Target, a toxin from unclassified Elusimicrobiota (possibly a single domain of it): MEHFEFDLKKSHLNEERHGVDLEWAQGFWDVTHVIIPAKNVTGESRFLILAKINGKCHAAVFTRRGEAIRLISCHRADRRLERIYESKVHS

Starting design, a 63-residue minibinder: MSEKEFLKALNELIEVYEKGGEEAFEKVIESSSFKEDKHFFLRLIKMMLGDADNDDDDDDDDD

Predicted complex (target, then binder):
């Protein structure tokens, strides 16, 4: 069972800007998803997770702190990200 | 754009952005095969690095 954290103010801002909040983004881990680790020169790793929810591909950014997943943002995926998701899940 | 090309570009551009900011990112991407994807990469990198709080959609309003 994944343990999630997020900043409540950032969650509300994300909903205003992108139409979904960071509590909703926790559902990515309940469906078929793709995780892409990104390099970070500050020493803190960031991850991109892609999932198709309600027929639409979405992307979320998170980091790991111990056992917790800290959600940072989420949005509807650009078609470039959607193609990557489809390629990975159907490979 | 393939996944392999995407990952290579993303990781390179993240490093460029972290070291030299948006100005360095612009210079690199304008001379690359990804210049048509500038807005996509810039937005994604800002979200990945936590710079998105103040200027991700506001700078790129769909006007």
């Amino acid at each position: 069972m994944e343990h999630f954290e997020f900043d409540l103010k950032k969650s509300h801002l994300n909903e205003e800007r992108h139409g979904v909040d960071l509590e909703w983004a926790q559902g990515f881990w309940d469906v078929t998803h793709v995780i892409i680790p990104a390099k970070n020169v500050t020493g803190e790793s960031r991850f991109l997770i892609l999932a198709k929810i309600n027929g639409k591909c979405h992307a979320a950014v998170f980091t790991r702190r111990g056992e917790a997943i800290r959600l940072i943002s989420c949005h509807r995926a650009d078609r470039r990200l959607e193609r990557i998701y489809e390629s990975k899940v159907h490979s | 754009m393939s996944e392999k090309e995407f990952l290579k570009a993303l990781n390179e551009l993240i490093e460029v952005y972290e070291k030299g900011g948006e100005e360095a990112f612009e210079k690199v991407i304008e001379s690359s095969s990804f210049k048509e994807d500038k807005h996509f990469f810039l937005r994604l990198i800002k979200m990945m690095l936590g710079d998105a709080d103040n200027d991700d959609d506001d700078d790129d309003d769909d006007d």

The site on the target combined a largely hydrophobic patch (Ile36, Ala38, Val41, Leu48, Val61, Leu81, Ile84), the histidines His18 and His75, and many basic residues, including Lys10, Arg17, Lys39, Arg46, Arg76, Arg79, Arg80 and Lys88. The binder met it with helix 1, helix 3 and an aspartate-rich tail. All structures and outcomes here came from computation, and none was measured in an experiment. Each mutant was built on and compared with the incumbent, the best design up to that point.

## Mutant 1: R43F

R43F ranked higher than the starting design. Arg43, on binder helix 3, had only grazed the target's His18 and His75, whereas Phe43 packed against both. An aromatic ring probably suited these histidines better than a positive charge did on so basic a surface. Binder Phe6 also gained contact with target Leu48, and the Met47 backbone hydrogen-bonded to target Ser73, while Leu44 and Met48 lost some packing. This mutant became the incumbent.

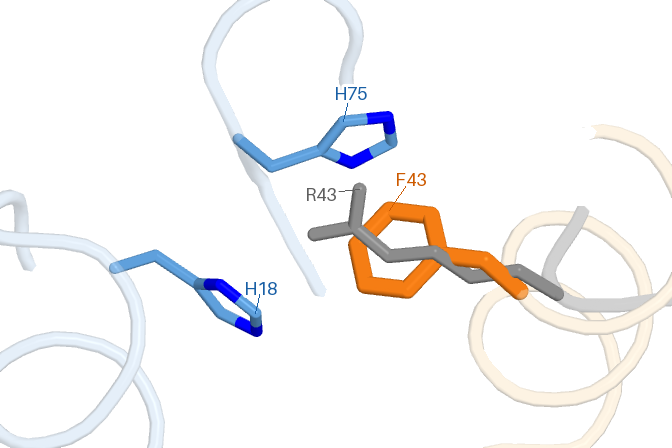
R43F beside target His18 and His75, with the old side chain in gray, the new one in orange and target residues in blue. In every panel, a dashed line is a polar contact in that particular model; the discussion ignores those that don't recur across predictions.

## Mutant 2: L7V, D53T, D61Y

Together, L7V, D53T and D61Y were expected to enhance affinity. On helix 1, Leu7 had packed against target Ile36, and the smaller Val7 only brushed Ile36 and Pro37. Binder Phe6 now reached Ile36, Asn11 packed on target Ala38, and Leu44 regained target Leu48, so the helices may have settled more closely. Tail positions 53 and 61 made no steady contact before or after. No single replacement could be credited, and all three were carried forward.

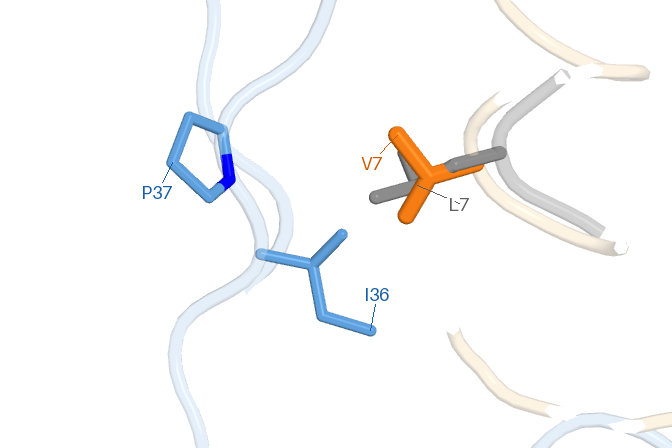
L7V with target Ile36 and Pro37.

## Mutant 3: F6Y, L10R, D55L

The combination of F6Y, L10R and D55L ranked far lower and gave no reliable model of the complex. Binder Phe6 had nestled among target Ile36, Leu48, Leu81 and Ile84, while Leu10 lightly touched Ala38 and Asp55 lightly touched Arg17. A hydroxyl or a charge near the hydrophobic patch could have been costly, but the three effects could not be separated.

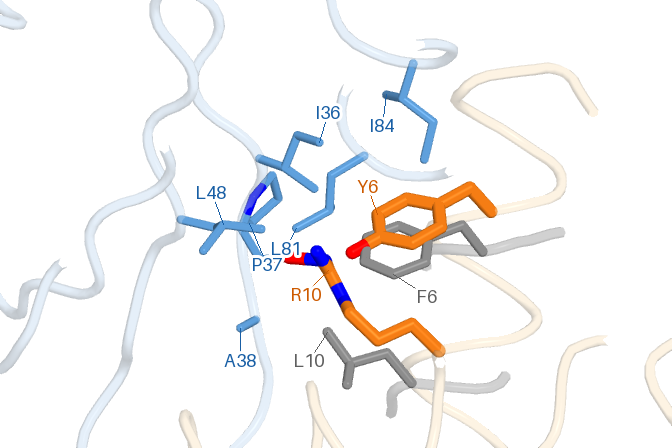
F6Y and L10R with target Ile36, Pro37, Ala38, Leu48, Leu81 and Ile84.

## Mutant 4: E3I

With E3I, the modelled interaction became much weaker. Glu3, on helix 1, had packed against target Ile84 and Lys88 and formed a salt bridge with the lysine. Isoleucine kept the packing but could not pair with the charge, which suggested that the carboxylate mattered here. Binder Asp51 also lost its packing on target Lys10.

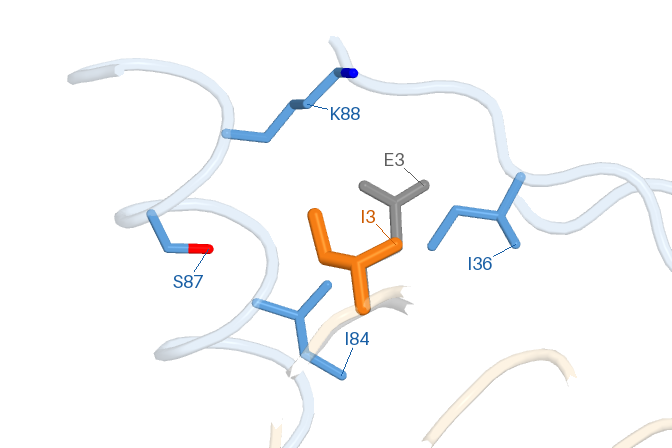
E3I with target Ile36, Ile84, Ser87 and Lys88.

## Mutant 5: D60E

D60E left the ranking essentially unchanged, and the incumbent stayed. Neither acid at this tail position held a steady contact with the target. Binder Leu44 lost its packing on target Leu81 at no evident cost.

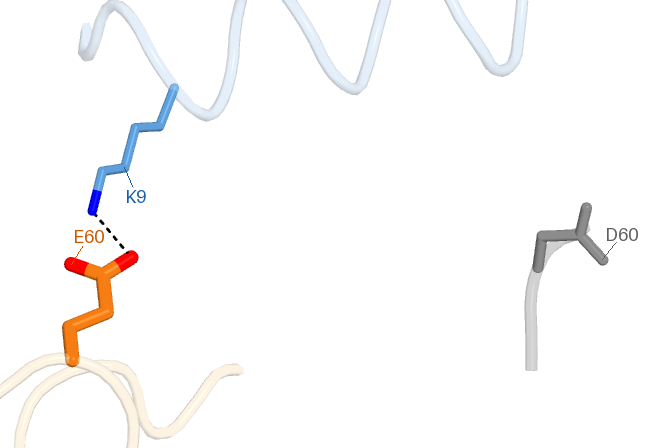
D60E near target Lys9, with the old binder laid onto the new pose.

## Mutant 6: E18L, M48E, N54Y

E18L, M48E and N54Y were jointly predicted to reduce affinity sharply, and the binder could not be placed with confidence. Glu18 had rested on target Val41, and Asn54 had no steady partner. Met48, on helix 3, had packed against target Arg46 and Val61, with a backbone hydrogen bond to Arg46. Burying a carboxylate there was a plausible cause, although it was not tested alone.

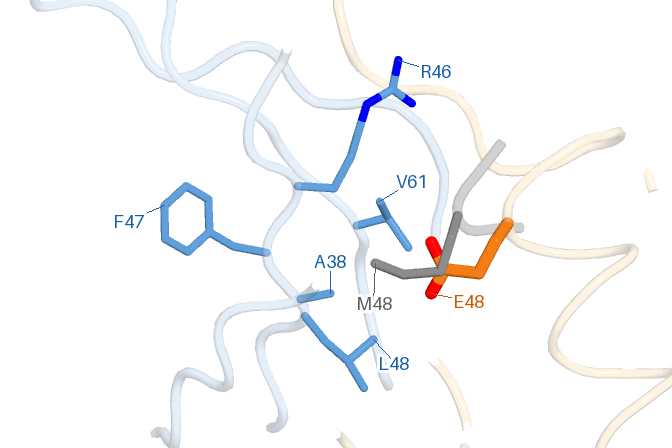
M48E laid onto the earlier design's pose, with target Ala38, Arg46, Phe47, Leu48 and Val61.

## Mutant 7: I14L

I14L ranked about level with the incumbent and was not adopted. Ile14, on helix 1, had skimmed target Ala38 and Val41, and leucine packed more fully on Val41. Either hydrophobic side chain appeared adequate.

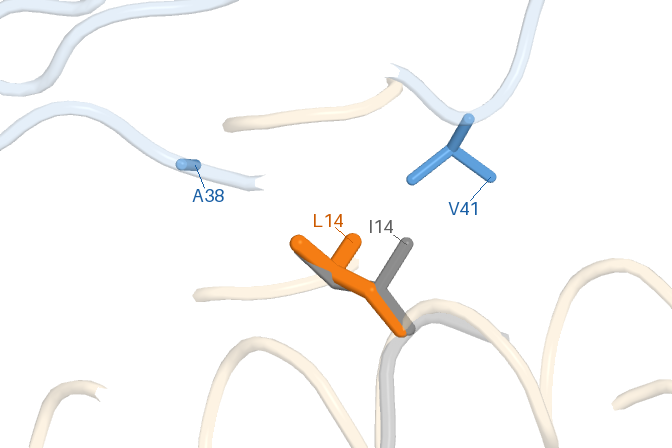
I14L with target Ala38 and Val41.

## Mutant 8: F6G, N11D, M48D

After F6G, N11D and M48D, the design ranked far lower and had no dependable pose. Glycine removed the ring that had filled the target's hydrophobic patch. Aspartate replaced both Asn11, which had packed on target Ala38 and Lys39 and hydrogen-bonded to the Lys39 backbone, and Met48. Unlike asparagine, aspartate normally cannot donate a side-chain hydrogen bond. Any of the three could have contributed.

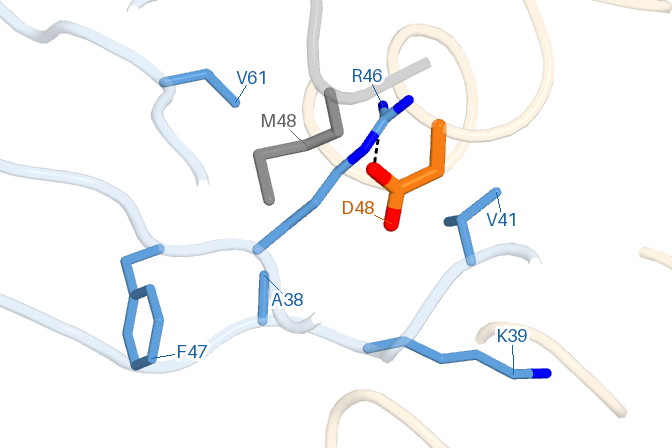
M48D with target Ala38, Lys39, Val41, Arg46, Phe47 and Val61.

## Mutant 9: L49Q

L49Q made no appreciable difference to predicted affinity and was set aside. Leu49, on helix 3, had packed on target Val41, while glutamine only brushed Arg46 and Ile72. Binder Asp51 also lost its packing on target Lys10. Neither contact seemed essential.

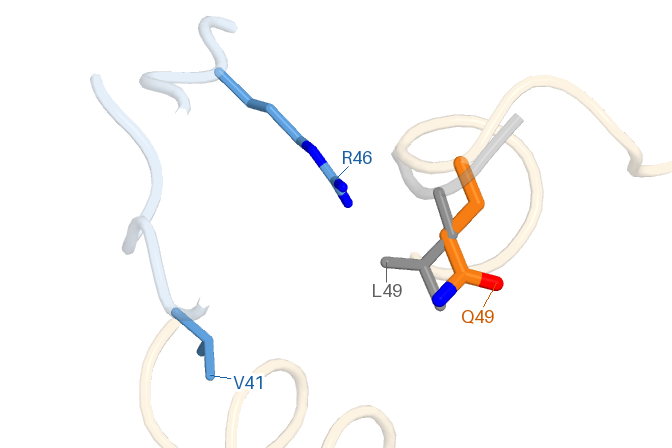
L49Q with target Val41 and Arg46.

## Mutant 10: E18T

The modelled interaction held steady with E18T, so the incumbent remained. The shorter threonine on helix 1 scarcely reached target Val41, against which Glu18 had packed. Neither length nor negative charge appeared necessary here.

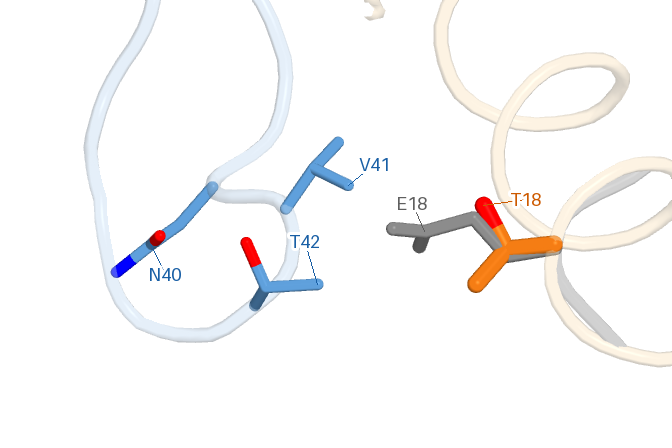
E18T with target Asn40, Val41 and Thr42.

## Mutant 11: D57S

D57S ranked much the same and was not kept. This tail position had no lasting target contact as aspartate or serine, and removing one charge from so acidic a stretch apparently mattered little.

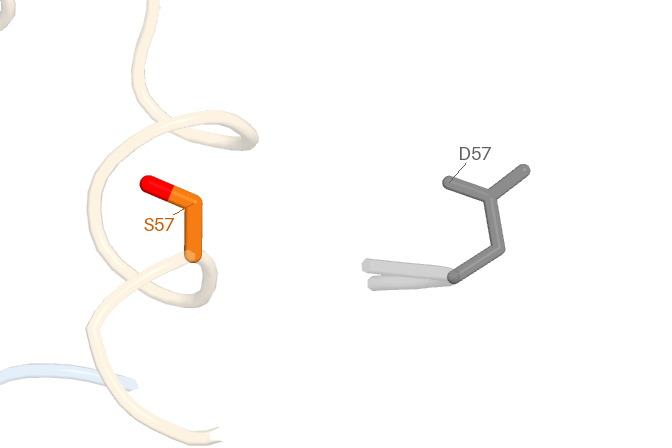
D57S, with the old binder laid onto the new pose and no target residue close enough to be drawn.

## Mutant 12: L49M

L49M was expected to leave affinity about where it was, and the incumbent stood. Methionine gave up leucine's contact with target Val41 and only grazed Arg46. Packing of binder Leu44 on target Leu81 and of Asp51 on target Lys10 also lapsed. Position 49 thus tolerated both polar and nonpolar replacements.

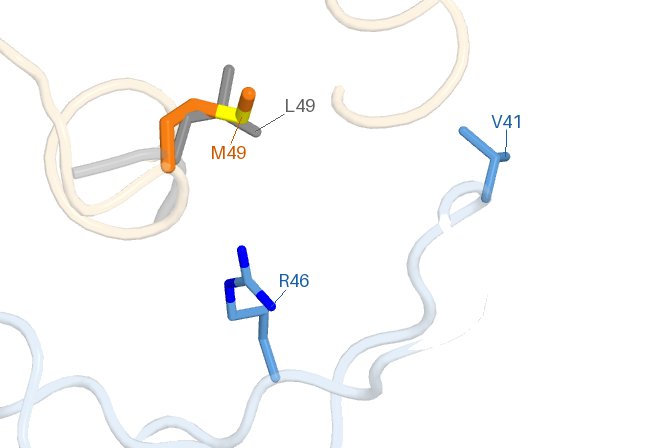
L49M with target Val41 and Arg46.

## Mutant 13: D55E

With D55E the ranking hardly moved, and the replacement was dropped. The tail lost a marginal contact with target Arg17, while binder Ile14 gained packing on target Val41. The longer acid found no steady partner.

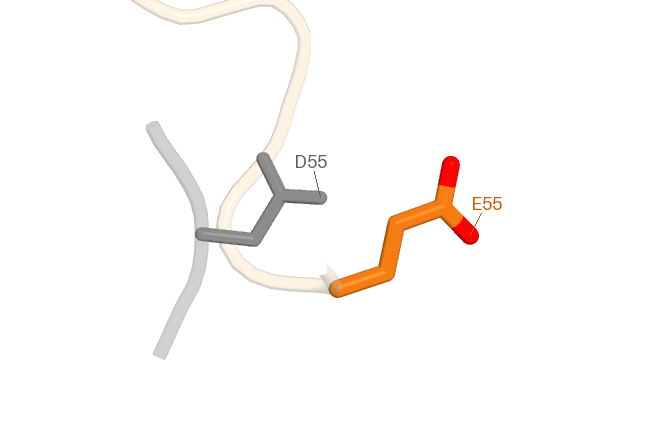
D55E, with the old binder laid onto the new pose and no target residue near enough to show.

## Mutant 14: D51E

D51E left the modelled interaction about as strong as before and was not retained. Asp51, just past helix 3, had packed on target Lys10 and formed salt bridges with Lys10 and Arg46. Glutamate kept none of this, and binder Asn11 lost its packing on target Ala38. The contacts did not explain why these losses cost so little.

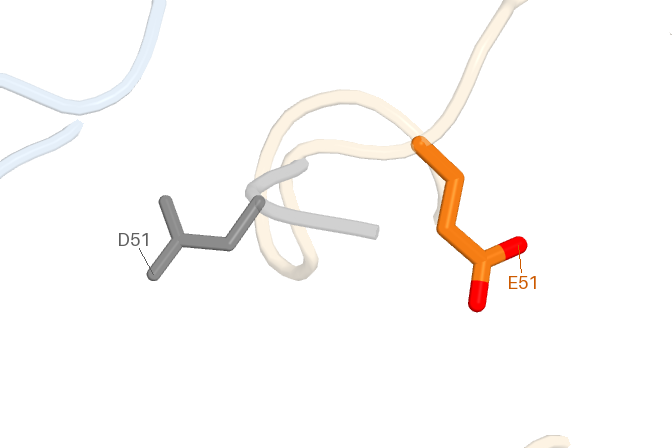
D51E, with the old binder laid onto the new pose and no target residue within drawing range.

## Mutant 15: E15D

E15D ranked alongside the incumbent without displacing it. Shortening this helix 1 acid broke its salt bridge with target Lys39, and binder Asp51 again came off target Lys10. Exposed salt bridges compete with water, which may be why this one was dispensable.

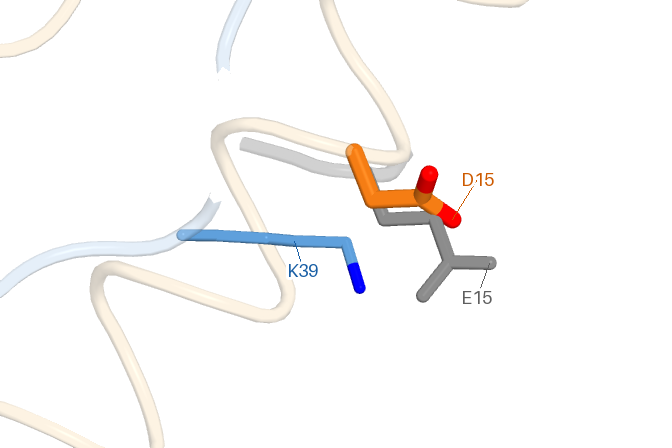
E15D with target Lys39.

## Mutant 16: E15N, E36I, D57F

The modelled interaction weakened greatly with E15N, E36I and D57F. Asn15 lacked the salt bridge to target Lys39, and the loop residue Ile36 lost glutamate's light contact with target Arg80. Phe57 newly packed along target His75, Arg76, Ala77 and Asp78, but the pose shifted. Binder Ile14 and Met47 gained packing, while Met1, Glu3 and Phe6 lost contact with target Arg80, Ile84 and Leu48, respectively. Dislodging the start of helix 1, or removing three acids facing a basic target, may have outweighed the gains.

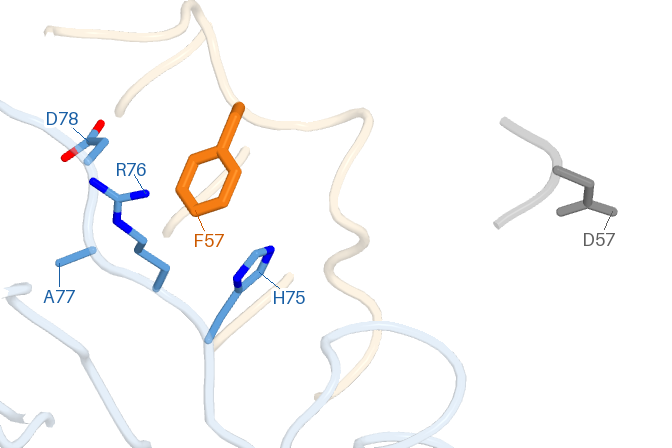
D57F with target His75, Arg76, Ala77 and Asp78, the old binder laid onto the new pose.

## Mutant 17: A52P

A52P was expected to enhance affinity. Ala52, in the loop after helix 3, had no steady contact, whereas proline packed on target Leu13. Farther along, binder Asp60 gained hydrogen bonds involving the backbone at target Asp78 and Arg79, plus a salt bridge with Arg79, while Asp51 lost its packing on target Lys10. Proline restricts backbone motion and may have steered the tail onto the target. This mutant became the incumbent.

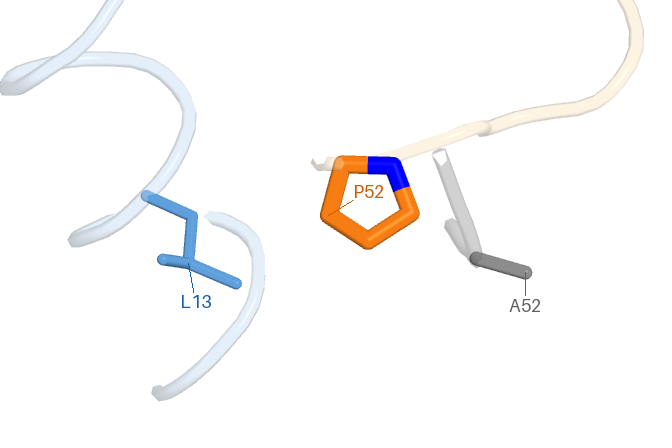
A52P with target Leu13, the old binder laid onto the new pose.

## Mutant 18: L10M

L10M ranked lower and was discarded. Methionine packed on target Ala38, which Leu10 had only skimmed, and binder Met47 gained packing on target Ser73. However, the tail's Asp63 lost a salt bridge with target Arg76. That loss may have contributed, though the contacts did not show how a replacement on helix 1 would cause it.

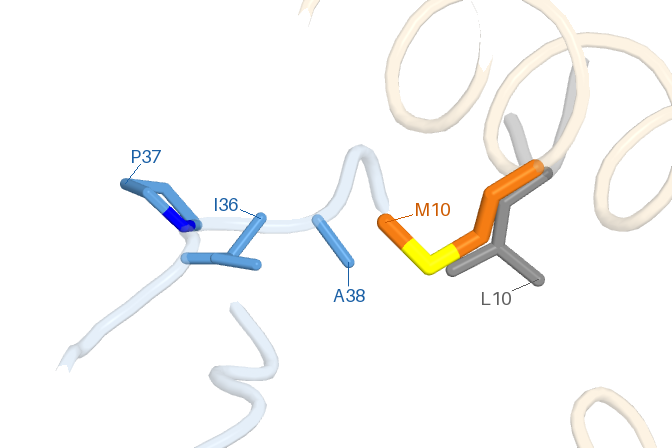
L10M with target Ile36, Pro37 and Ala38.

## The resulting design

The best design was mutant 17, carrying L7V, R43F, A52P, D53T and D61Y. It ranked far higher than the start, and its interface was predicted with confidence.

Final sequence: MSEKEFVKALNELIEVYEKGGEEAFEKVIESSSFKEDKHFFLFLIKMMLGDPTNDDDDDDYDD

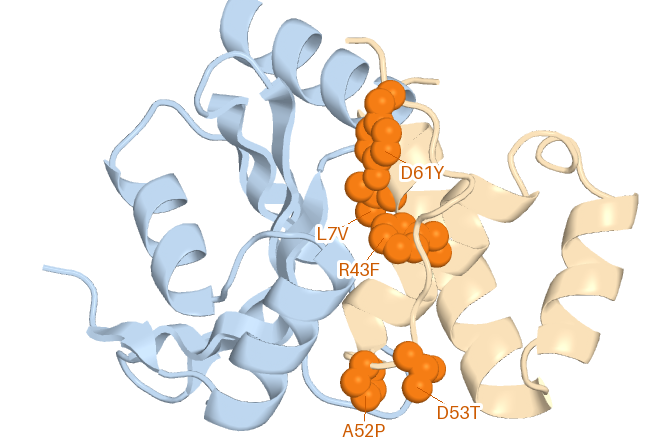
The whole final complex, with the target in pale blue, the binder in pale orange and side chains that differ from the start as orange spheres.

## What the predictions favored

The favored interface had a hydrophobic center. Binder Phe6 sat among target Ile36, Leu48, Leu81 and Ile84, with Phe40 on Leu81, Leu44 on Leu48, and Met48 on Arg46 and Val61. Phenylalanine was preferred to arginine at position 43, joining Met47 against target His18 and His75.

Around this center, the clearest requirement was an acid at position 3 facing target Lys88. Binder Asn11 hydrogen-bonded to the backbone of target Lys39, and Asp37 paired with target Arg80, though neither was tested alone. In the tail, proline was favored at position 52 against target Leu13. In the final model, binder Thr53, Asp56, Asp60, Tyr61 and Asp63 then contacted the target's Arg17, His18, Arg79 and Arg76.

The predictions argued against isoleucine at position 3 and methionine in place of Leu10. They also disfavored every combination that replaced Phe6, put an acid at position 48 or traded several acids for uncharged residues at a stroke, though the individual causes remained unresolved. The single replacements tried at positions 14, 15, 18, 49, 51, 55, 57 and 60 changed little, and added packing did not by itself ensure stronger predicted binding.